The target is a bacterial ABM domain-containing protein.

Target sequence: MKPITMIVINWVKPGCEVEYRRWAEPVLDAMRHEPTFISTILHQDDEDSTRFMLYETWADRNDFFDIQMKKSYRLEYERILPGLLRAPREITFFEALRADFNFYT

Starting nanobody, numbered sequentially along the chain: EVQLVESGGGVVQPGRSLRLSCAASGFTLSRYYMHWVRQAPGKGLEWIGNILLVGDIDYNPSLKSLVTISRDDSTNTLYLQMNSLRAEDTAIYYCARIAGYRRDVSDRSSGSWGKGTLVTVSS

Modelled complex:
């Protein structure tokens, strides 16, 4: 398996922030149960509330492109998303070299 | 081996339309940002647009009304549709796989490029 990490930037139209999350979060809720899912963190820019960033990792690059991007629960989101954006979605791909997490309570 | 082969160029009259093709081999083109770039005689490279994933398409604003980028994943082929061609659209047209999201292309030293296809718009 070849893992894949991506940073996805969505430039949401002013006033569409809540609608963007309403469309995106059901996809996140579904995809976290996939066998190859590793992690996702949804961020909102603290100086521009219309700018969102997903930091997302999957265990298998081929699975991501061939299977995950074709899942039925993504279809409407991908159709609607361009209309919520003021600029084309940006995606940058990375290879994870090290991951360290601290979960405190 | 990564290969990109453009086709569909030739001589066309002003006002006509033309569709260029880029056949990709050695990789699945839908997994990478794929770009169209052109170079007019004596000019630098001009970025036309790119495509990724499920039709995340971006265009050079000055060309957006004249061009359409599309892709056929079943044949691993990228397309450029050009409409209402003018003499100033005469150029060599390249397809390219260039890492990341990029609108600024100044040379062909990075990425994978085809050899180009010549389009000549003349009466």
């Amino acid at each position: 398996m070849k893992p894949i990490t991506m940073i996805v930037i969505n430039w949401v139209k002013p006033g569409c922030e809540v609608e963007y999350r309403r469309w995106a979060e059901p996809v996140l809720d579904a995809m976290r149960h996939e066998p190859t899912f590793i992690s996702t963190i949804l961020h909102q820019d603290d100086e521009d509330s219309t700018r969102f960033m997903l930091y997302e990792t999957w265990a298998d690059r081929n699975d991501f492109f061939d299977i995950q991007m074709k899942k039925s629960y993504r279809l409407e989101y991908e159709r609607i998303l361009p209309g919520l954006l003021r600029a084309p979605r940006e995606i940058t791909f990375f290879e994870a070299l090290r991951a360290d997490f601290n979960f405190y309570t | 081996e990564v290969q990109l082969v453009e086709s569909g160029g030739g001589v066309v009259q002003p006002g006509r339309s033309l569709r260029l093709s880029c056949a990709a081999s050695g990789f699945t083109l839908s997994r990478y940002y794929m770009h169209w770039v052109r170079q007019a005689p004596g000019k630098g490279l001009e970025w036309i647009g790119n495509i990724l994933l499920v039709g995340d398409i971006d265009y050079n604003p000055s060309l957006k009304s004249l061009v359409t980028i599309s892709r056929d994943d079943s044949t691993n082929t990228l397309y450029l549709q050009m409409n209402s061609l003018r003499a100033e659209d005469t150029a060599i047209y390249y397809c390219a796989r260039i890492a990341g999201y990029r609108r600024d292309v100044s040379d062909r030293s990075s990425g994978s490029w085809g050899k180009g296809t010549l389009v000549t718009v003349s009466s």

All structures and outcomes here are a model's predictions, not laboratory measurements.

## Positions 58 and 101

With glutamate in place of Asp58 in CDR2 and aspartate in place of Tyr101 in CDR3, the binder scores far below the starting design, which remains the baseline. The original residues rest against target Pro88 and Glu90, respectively, and the mutant cannot be placed reliably. A carboxylate at 101 may repel Glu90, although neither substitution is tested alone.

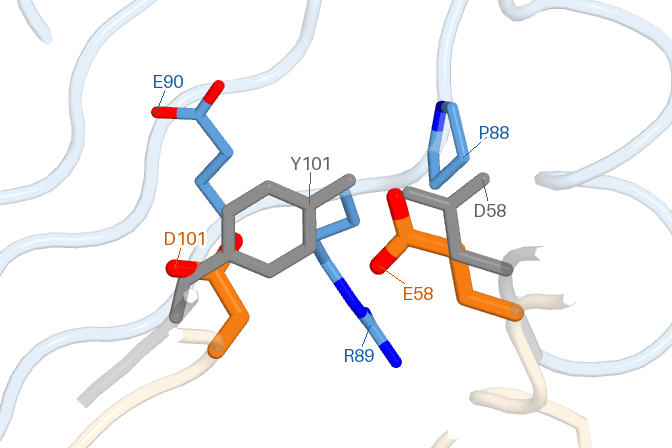
Aspartate in place of Tyr101 and glutamate in place of Asp58 (old side chains gray, new orange), with target Pro88, Arg89 and Glu90 in blue. The close-ups each come from a single predicted structure, whose polar contacts are dashed; the text counts only contacts that most of the models share.

## Position 56

Tryptophan in place of Asp56 in CDR2 is expected to reduce affinity sharply. The aspartate forms a salt bridge with target Arg89, which a bulky, neutral indole cannot reproduce. That loss may explain why no dependable binding mode emerges.

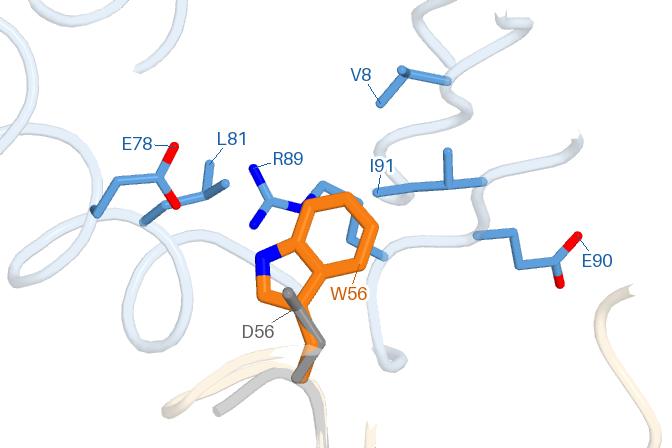
Tryptophan in place of Asp56, overlaid on the baseline pose near target Glu78 and Arg89.

## Positions 31 and 57

Glycine in place of Arg31 in CDR1, with histidine in place of Ile57 in CDR2, ranks about level with the baseline and is not adopted. Arg31 hydrogen-bonds to target Asn62, lies against Phe65 and pairs with Asp66. Glycine gives these up, but a backbone hydrogen bond to target Arg61 appears, and binder Tyr32 settles against the same residue, perhaps in compensation. His57 finds no lasting partner, while binder Asp56 approaches the like charge of target Glu78.

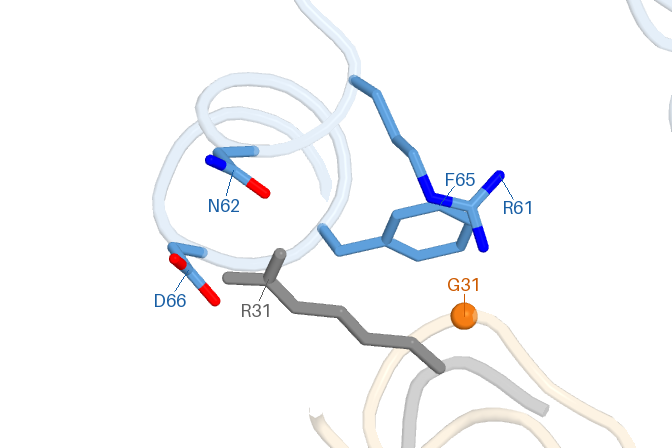
Glycine in place of Arg31, beside target Arg61, Asn62, Phe65 and Asp66.

## Positions 29 and 54

A mutant with phenylalanine in place of both Leu29 in CDR1 and Val54 in CDR2 is predicted to bind much more weakly. Leu29 has no consistent target contact, and Val54 only grazes target Met69, Glu78 and Arg89. The rings could crowd the interface or distort the loops, but the mutant's orientation is too uncertain to tell.

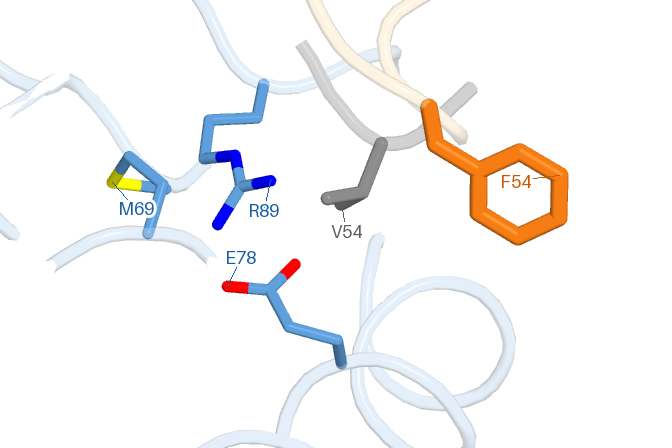
Phenylalanine in place of Val54, near target Met69, Glu78 and Arg89.

## Position 33

Isoleucine in place of Tyr33 in CDR1 ranks far lower than the baseline. Tyrosine hydrogen-bonds to the backbone of Ile91 in a target strand. Isoleucine has neither its reach nor its hydroxyl, a plausible reason that the complex becomes poorly defined.

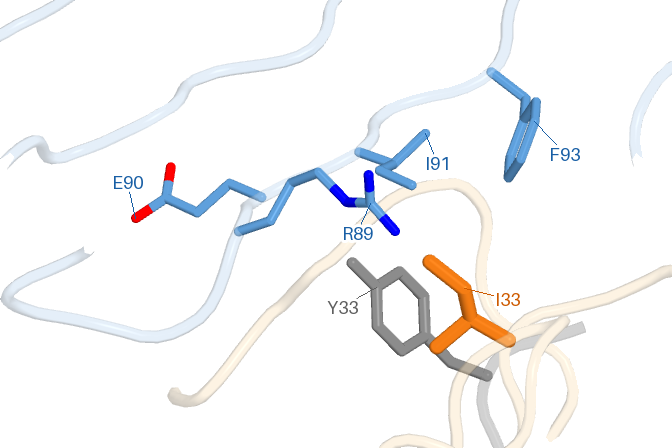
Isoleucine in place of Tyr33, near target Ile91 and Phe93.

## Positions 53 and 56

Glutamine in place of Leu53 and tyrosine in place of Asp56, both in CDR2, are together expected to reduce affinity greatly. Leu53 covers the nonpolar side chains of target Phe65 and Met69, a poor setting for an amide, and tyrosine lacks the charge to pair with target Arg89. Either loss could account for the absence of a convincing bound structure.

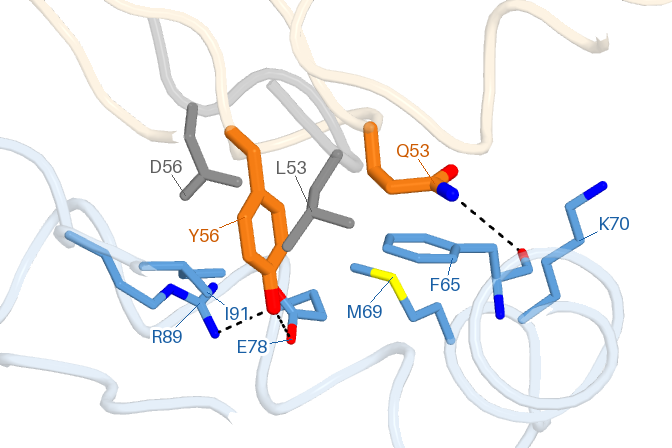
Tyrosine in place of Asp56 and glutamine in place of Leu53, with target Phe65, Met69 and Arg89.

## Position 58

With tyrosine in place of Asp58, the binder scores below the baseline. Aspartate sits against Pro88 in a target loop. Aromatic rings often stack well on proline, but this mutant has no reliable placement, so the contacts leave the decline unexplained.

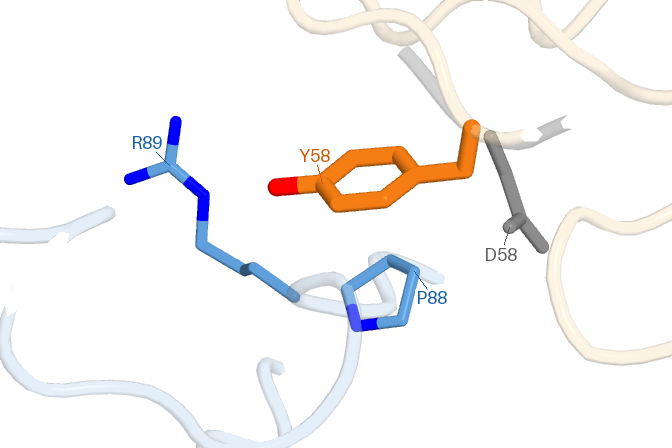
Tyrosine in place of Asp58, beside target Pro88 and Arg89.

## Position 54

Glutamine in place of Val54 gives a binder predicted to bind far more weakly. Valine merely brushes target Met69, Glu78 and Arg89, yet the mutant's binding mode is unresolved. A compact, nonpolar side chain may matter here more than its light contacts suggest.

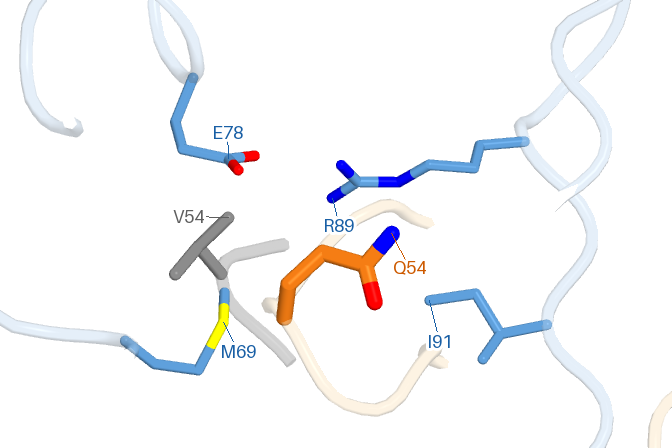
Glutamine in place of Val54, overlaid on the baseline pose near target Met69, Glu78 and Arg89.

## Positions 30 and 58

Arginine in place of Ser30 in CDR1, combined with tyrosine in place of Asp58, ranks lower than the baseline. Ser30 has no regular target partner, whereas Asp58 meets target Pro88. The drop and the uncertain geometry resemble those with Tyr58 alone, so arginine offers no evident rescue.

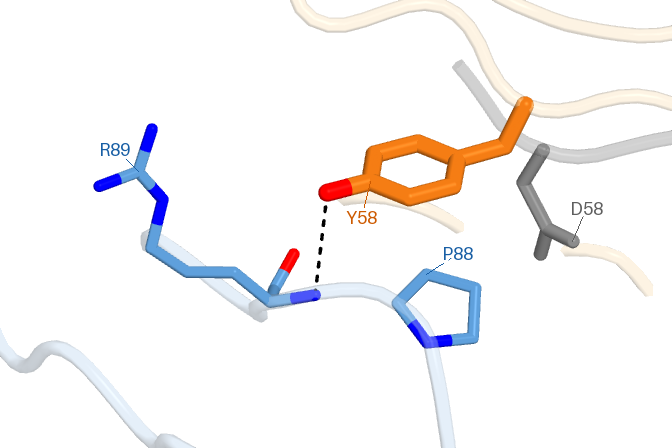
Tyrosine in place of Asp58 in the double mutant, with target Pro88 and Arg89.

## Position 101

Phenylalanine in place of Tyr101 leaves predicted affinity essentially unchanged, and the baseline stands. Both rings lie against target Glu90, which suggests that the hydroxyl contributes little.

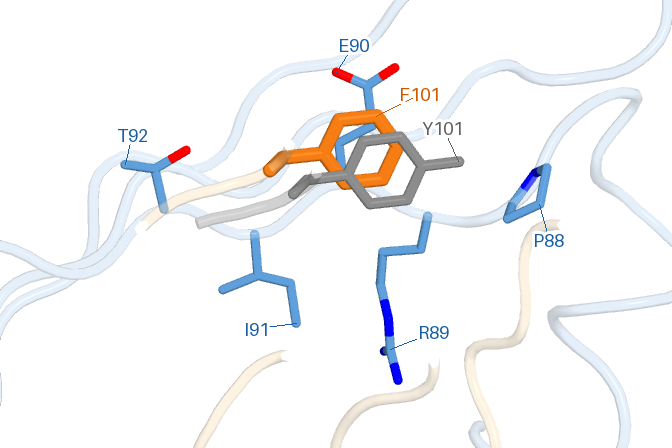
Phenylalanine in place of Tyr101, alongside target Pro88 through Thr92.

## Position 31

Histidine in place of Arg31 is expected to enhance affinity, and this mutant becomes the baseline. The salt bridge to target Asp66 gives way to a hydrogen bond, contacts with Asn62 and Phe65 persist, and a backbone hydrogen bond to Arg61 forms. Binder Tyr32 and Tyr33 also gain packing against target Arg61 and Phe93, respectively. The compact imidazole seems to allow the close approach seen with glycine while still engaging the helix through its side chain.

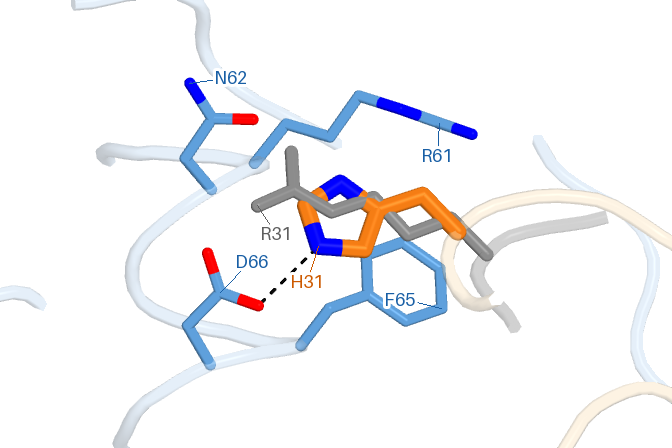
Histidine in place of Arg31, with target Arg61, Asn62, Phe65 and Asp66.

## Positions 52 and 101

The mutant carrying histidine in place of Leu52 in CDR2 and glycine in place of Tyr101 scores below the His31 baseline. His52 still meets target Ile91 and Phe93, but brings polar atoms to a nonpolar patch, and glycine forfeits the contact with target Glu90. Binder Tyr33 also leaves Phe93, and binder Asp56 nears target Glu78. Either substitution could be responsible.

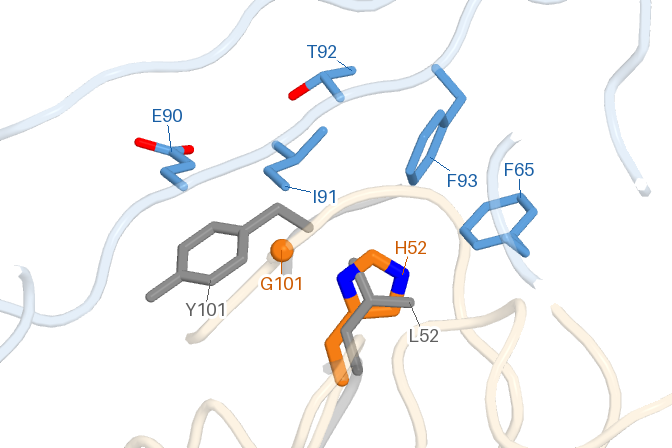
Histidine in place of Leu52 and glycine in place of Tyr101, with target Glu90, Ile91 and Phe93.

## Positions 57 and 101

With leucine in place of Ile57 and histidine in place of Tyr101, the nanobody is predicted to bind more tightly, and both substitutions join the baseline. Like their predecessors, Leu57 skims target Pro88 and His101 rests on target Glu90. Elsewhere, binder Val54 closes onto target Met69 and Glu78, although binder Asp56 approaches that same glutamate and binder Tyr33 loses packing on target Ile91 and Phe93. These mixed shifts do not clearly explain the gain or assign it to one substitution.

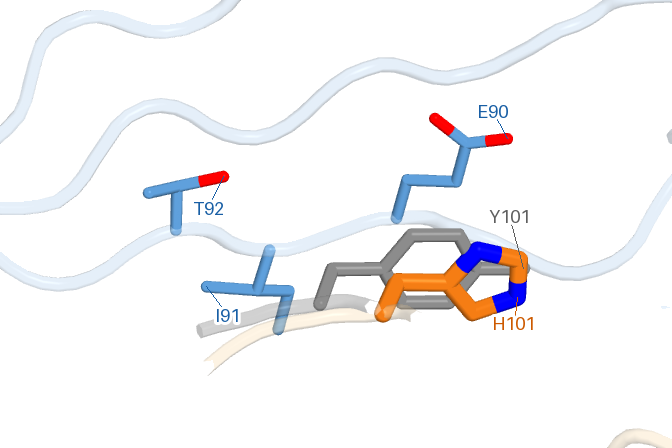
Histidine in place of Tyr101, beside target Glu90, Ile91 and Thr92.

## Positions 31 and 54

Arginine in place of His31, together with phenylalanine in place of Val54, ranks far lower than the baseline. Arginine recovers its salt bridge with target Asp66, but both it and binder Tyr32 lose hold of target Arg61. Phe54 contacts target Met69, Glu78 and Arg89, while binder Leu53 parts from target Ile91. The ring may displace its neighbor, adding to the likely cost of restoring arginine.

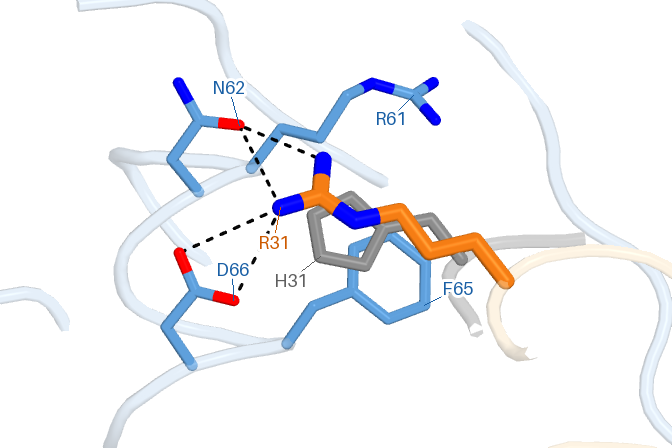
Arginine in place of His31, near target Arg61, Asn62, Phe65 and Asp66.

## Positions 31 and 32

Tyrosine in place of His31 and glutamate in place of Tyr32, both in CDR1, are expected to reduce affinity. Tyr31 keeps a hydrogen bond to target Asp66 and packs along the helix, but lacks the backbone bond to Arg61. Glu32 exchanges aromatic packing on Arg61 for a salt bridge. Ion pairs carry a desolvation cost, and this one apparently does not offset the combined losses.

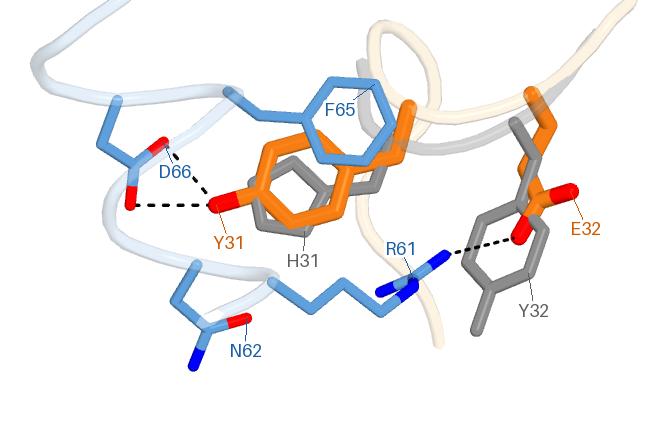
Tyrosine in place of His31 and glutamate in place of Tyr32, with target Arg61, Phe65 and Asp66.

## Positions 30 and 33

A binder with glycine in place of Ser30 and phenylalanine in place of Tyr33 scores below the baseline. Position 30 only grazes target Phe65 in either form. Phe33 lies against target Ile91 and Phe93 but cannot hydrogen-bond to the strand backbone. The missing hydroxyl is a likely cause, though glycine may also loosen the loop.

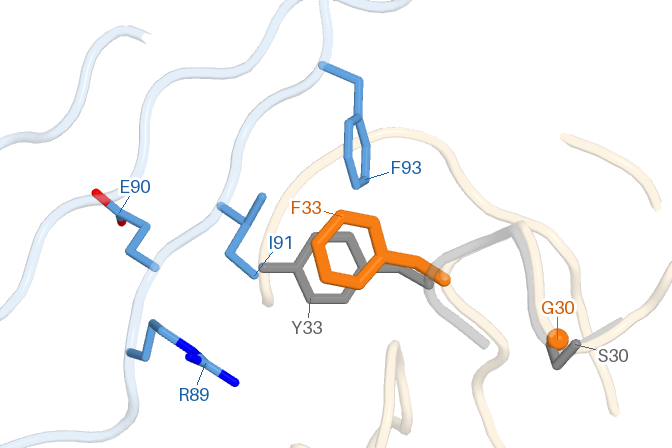
Phenylalanine in place of Tyr33 and glycine in place of Ser30, with target Ile91 and Phe93.

## Positions 52 and 55

Isoleucine in place of Leu52 and serine in place of Gly55, both in CDR2, give a mutant that ranks higher and becomes the baseline. Ile52 keeps the contact with target Phe93 but relinquishes Ile91, and binder Tyr33 now packs against both. Ser55 makes no persistent target contact, and binder Val54 withdraws from target Glu78. The pair may reshape the loop so that Tyr33 seats more fully.

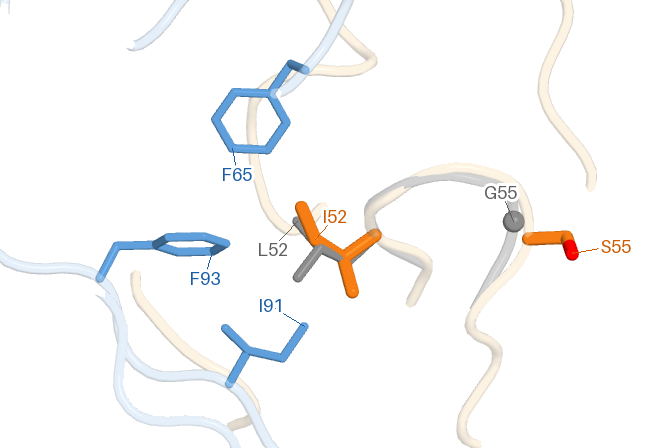
Isoleucine in place of Leu52 and serine in place of Gly55, with target Phe65, Ile91 and Phe93.

## Positions 33 and 57

With aspartate in place of Tyr33 and methionine in place of Leu57, the nanobody is predicted to bind much more weakly. Asp33 scarcely reaches target Ile91, losing both the backbone hydrogen bond and the ring's packing. Met57 stays at the fringe of target Pro88, so position 33 is the more probable source of the decline.

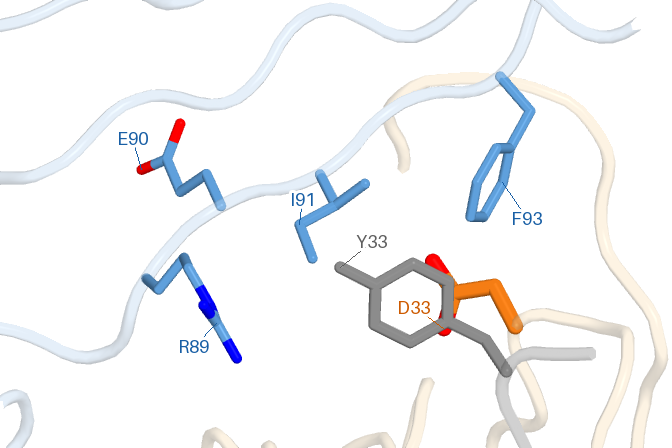
Aspartate in place of Tyr33, near target Glu90, Ile91 and Phe93.

## Positions 31 and 101

Arginine in place of His31 and tyrosine in place of His101 restore two starting residues, and the mutant scores far below the baseline. Tyr101 still meets target Glu90, and Arg31 pairs with target Asp66. However, the backbone bond and binder Tyr32's packing at target Arg61 disappear, as does binder Tyr33's contact with target Phe93. This mirrors the single substitution at 31, although position 101 may contribute.

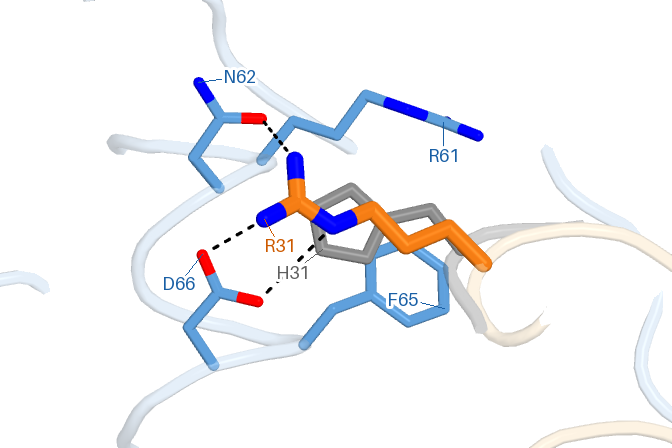
Arginine in place of His31, beside target Arg61, Asn62, Phe65 and Asp66.

## What the predictions favor

The best design carries His31, Ile52, Ser55, Leu57 and His101. It ranks far higher than the start, and its interface is modelled with confidence.

Final sequence: EVQLVESGGGVVQPGRSLRLSCAASGFTLSHYYMHWVRQAPGKGLEWIGNIILVSDLDYNPSLKSLVTISRDDSTNTLYLQMNSLRAEDTAIYYCARIAGHRRDVSDRSSGSWGKGTLVTVSS

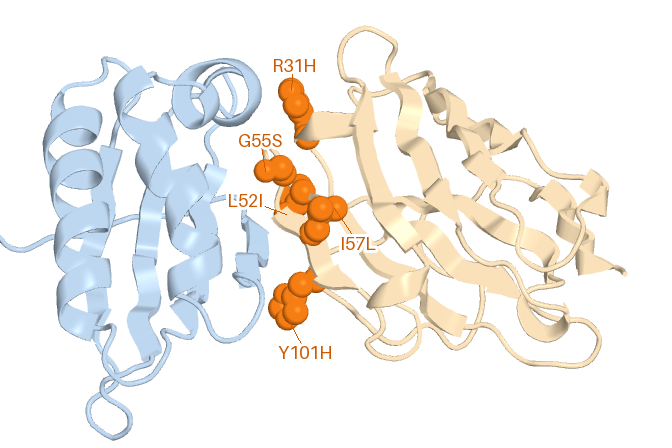
The final complex, with the target pale blue, the binder pale orange and side chains that differ from the start as orange spheres.

Along the target helix bearing Arg61 to Asp66, the predictions favor histidine at binder position 31, with Tyr32 lying against Arg61. At the target's strand, they favor tyrosine at 33, whose hydroxyl can bond to the Ile91 backbone while its ring packs nearby, and a ring at 101 against Glu90. Between these sites, aliphatic binder residues at 52, 53 and 54 cover target Phe64, Phe65, Met69, Ile91 and Phe93. Binder Asp56 pairs with target Arg89 despite the nearby Glu78, and binder Asp58 is preferred to tyrosine beside target Pro88.

The predictions disfavor replacing Tyr33, putting aromatic residues at 56, and making 54 larger or polar. Polar residues at 52 or 53 and loss of the ring at 101 also look unfavorable, though only double mutants support this. Salt bridges from 31 or 32 appear to be a poor trade when they cost the backbone hydrogen bond or aromatic packing at target Arg61.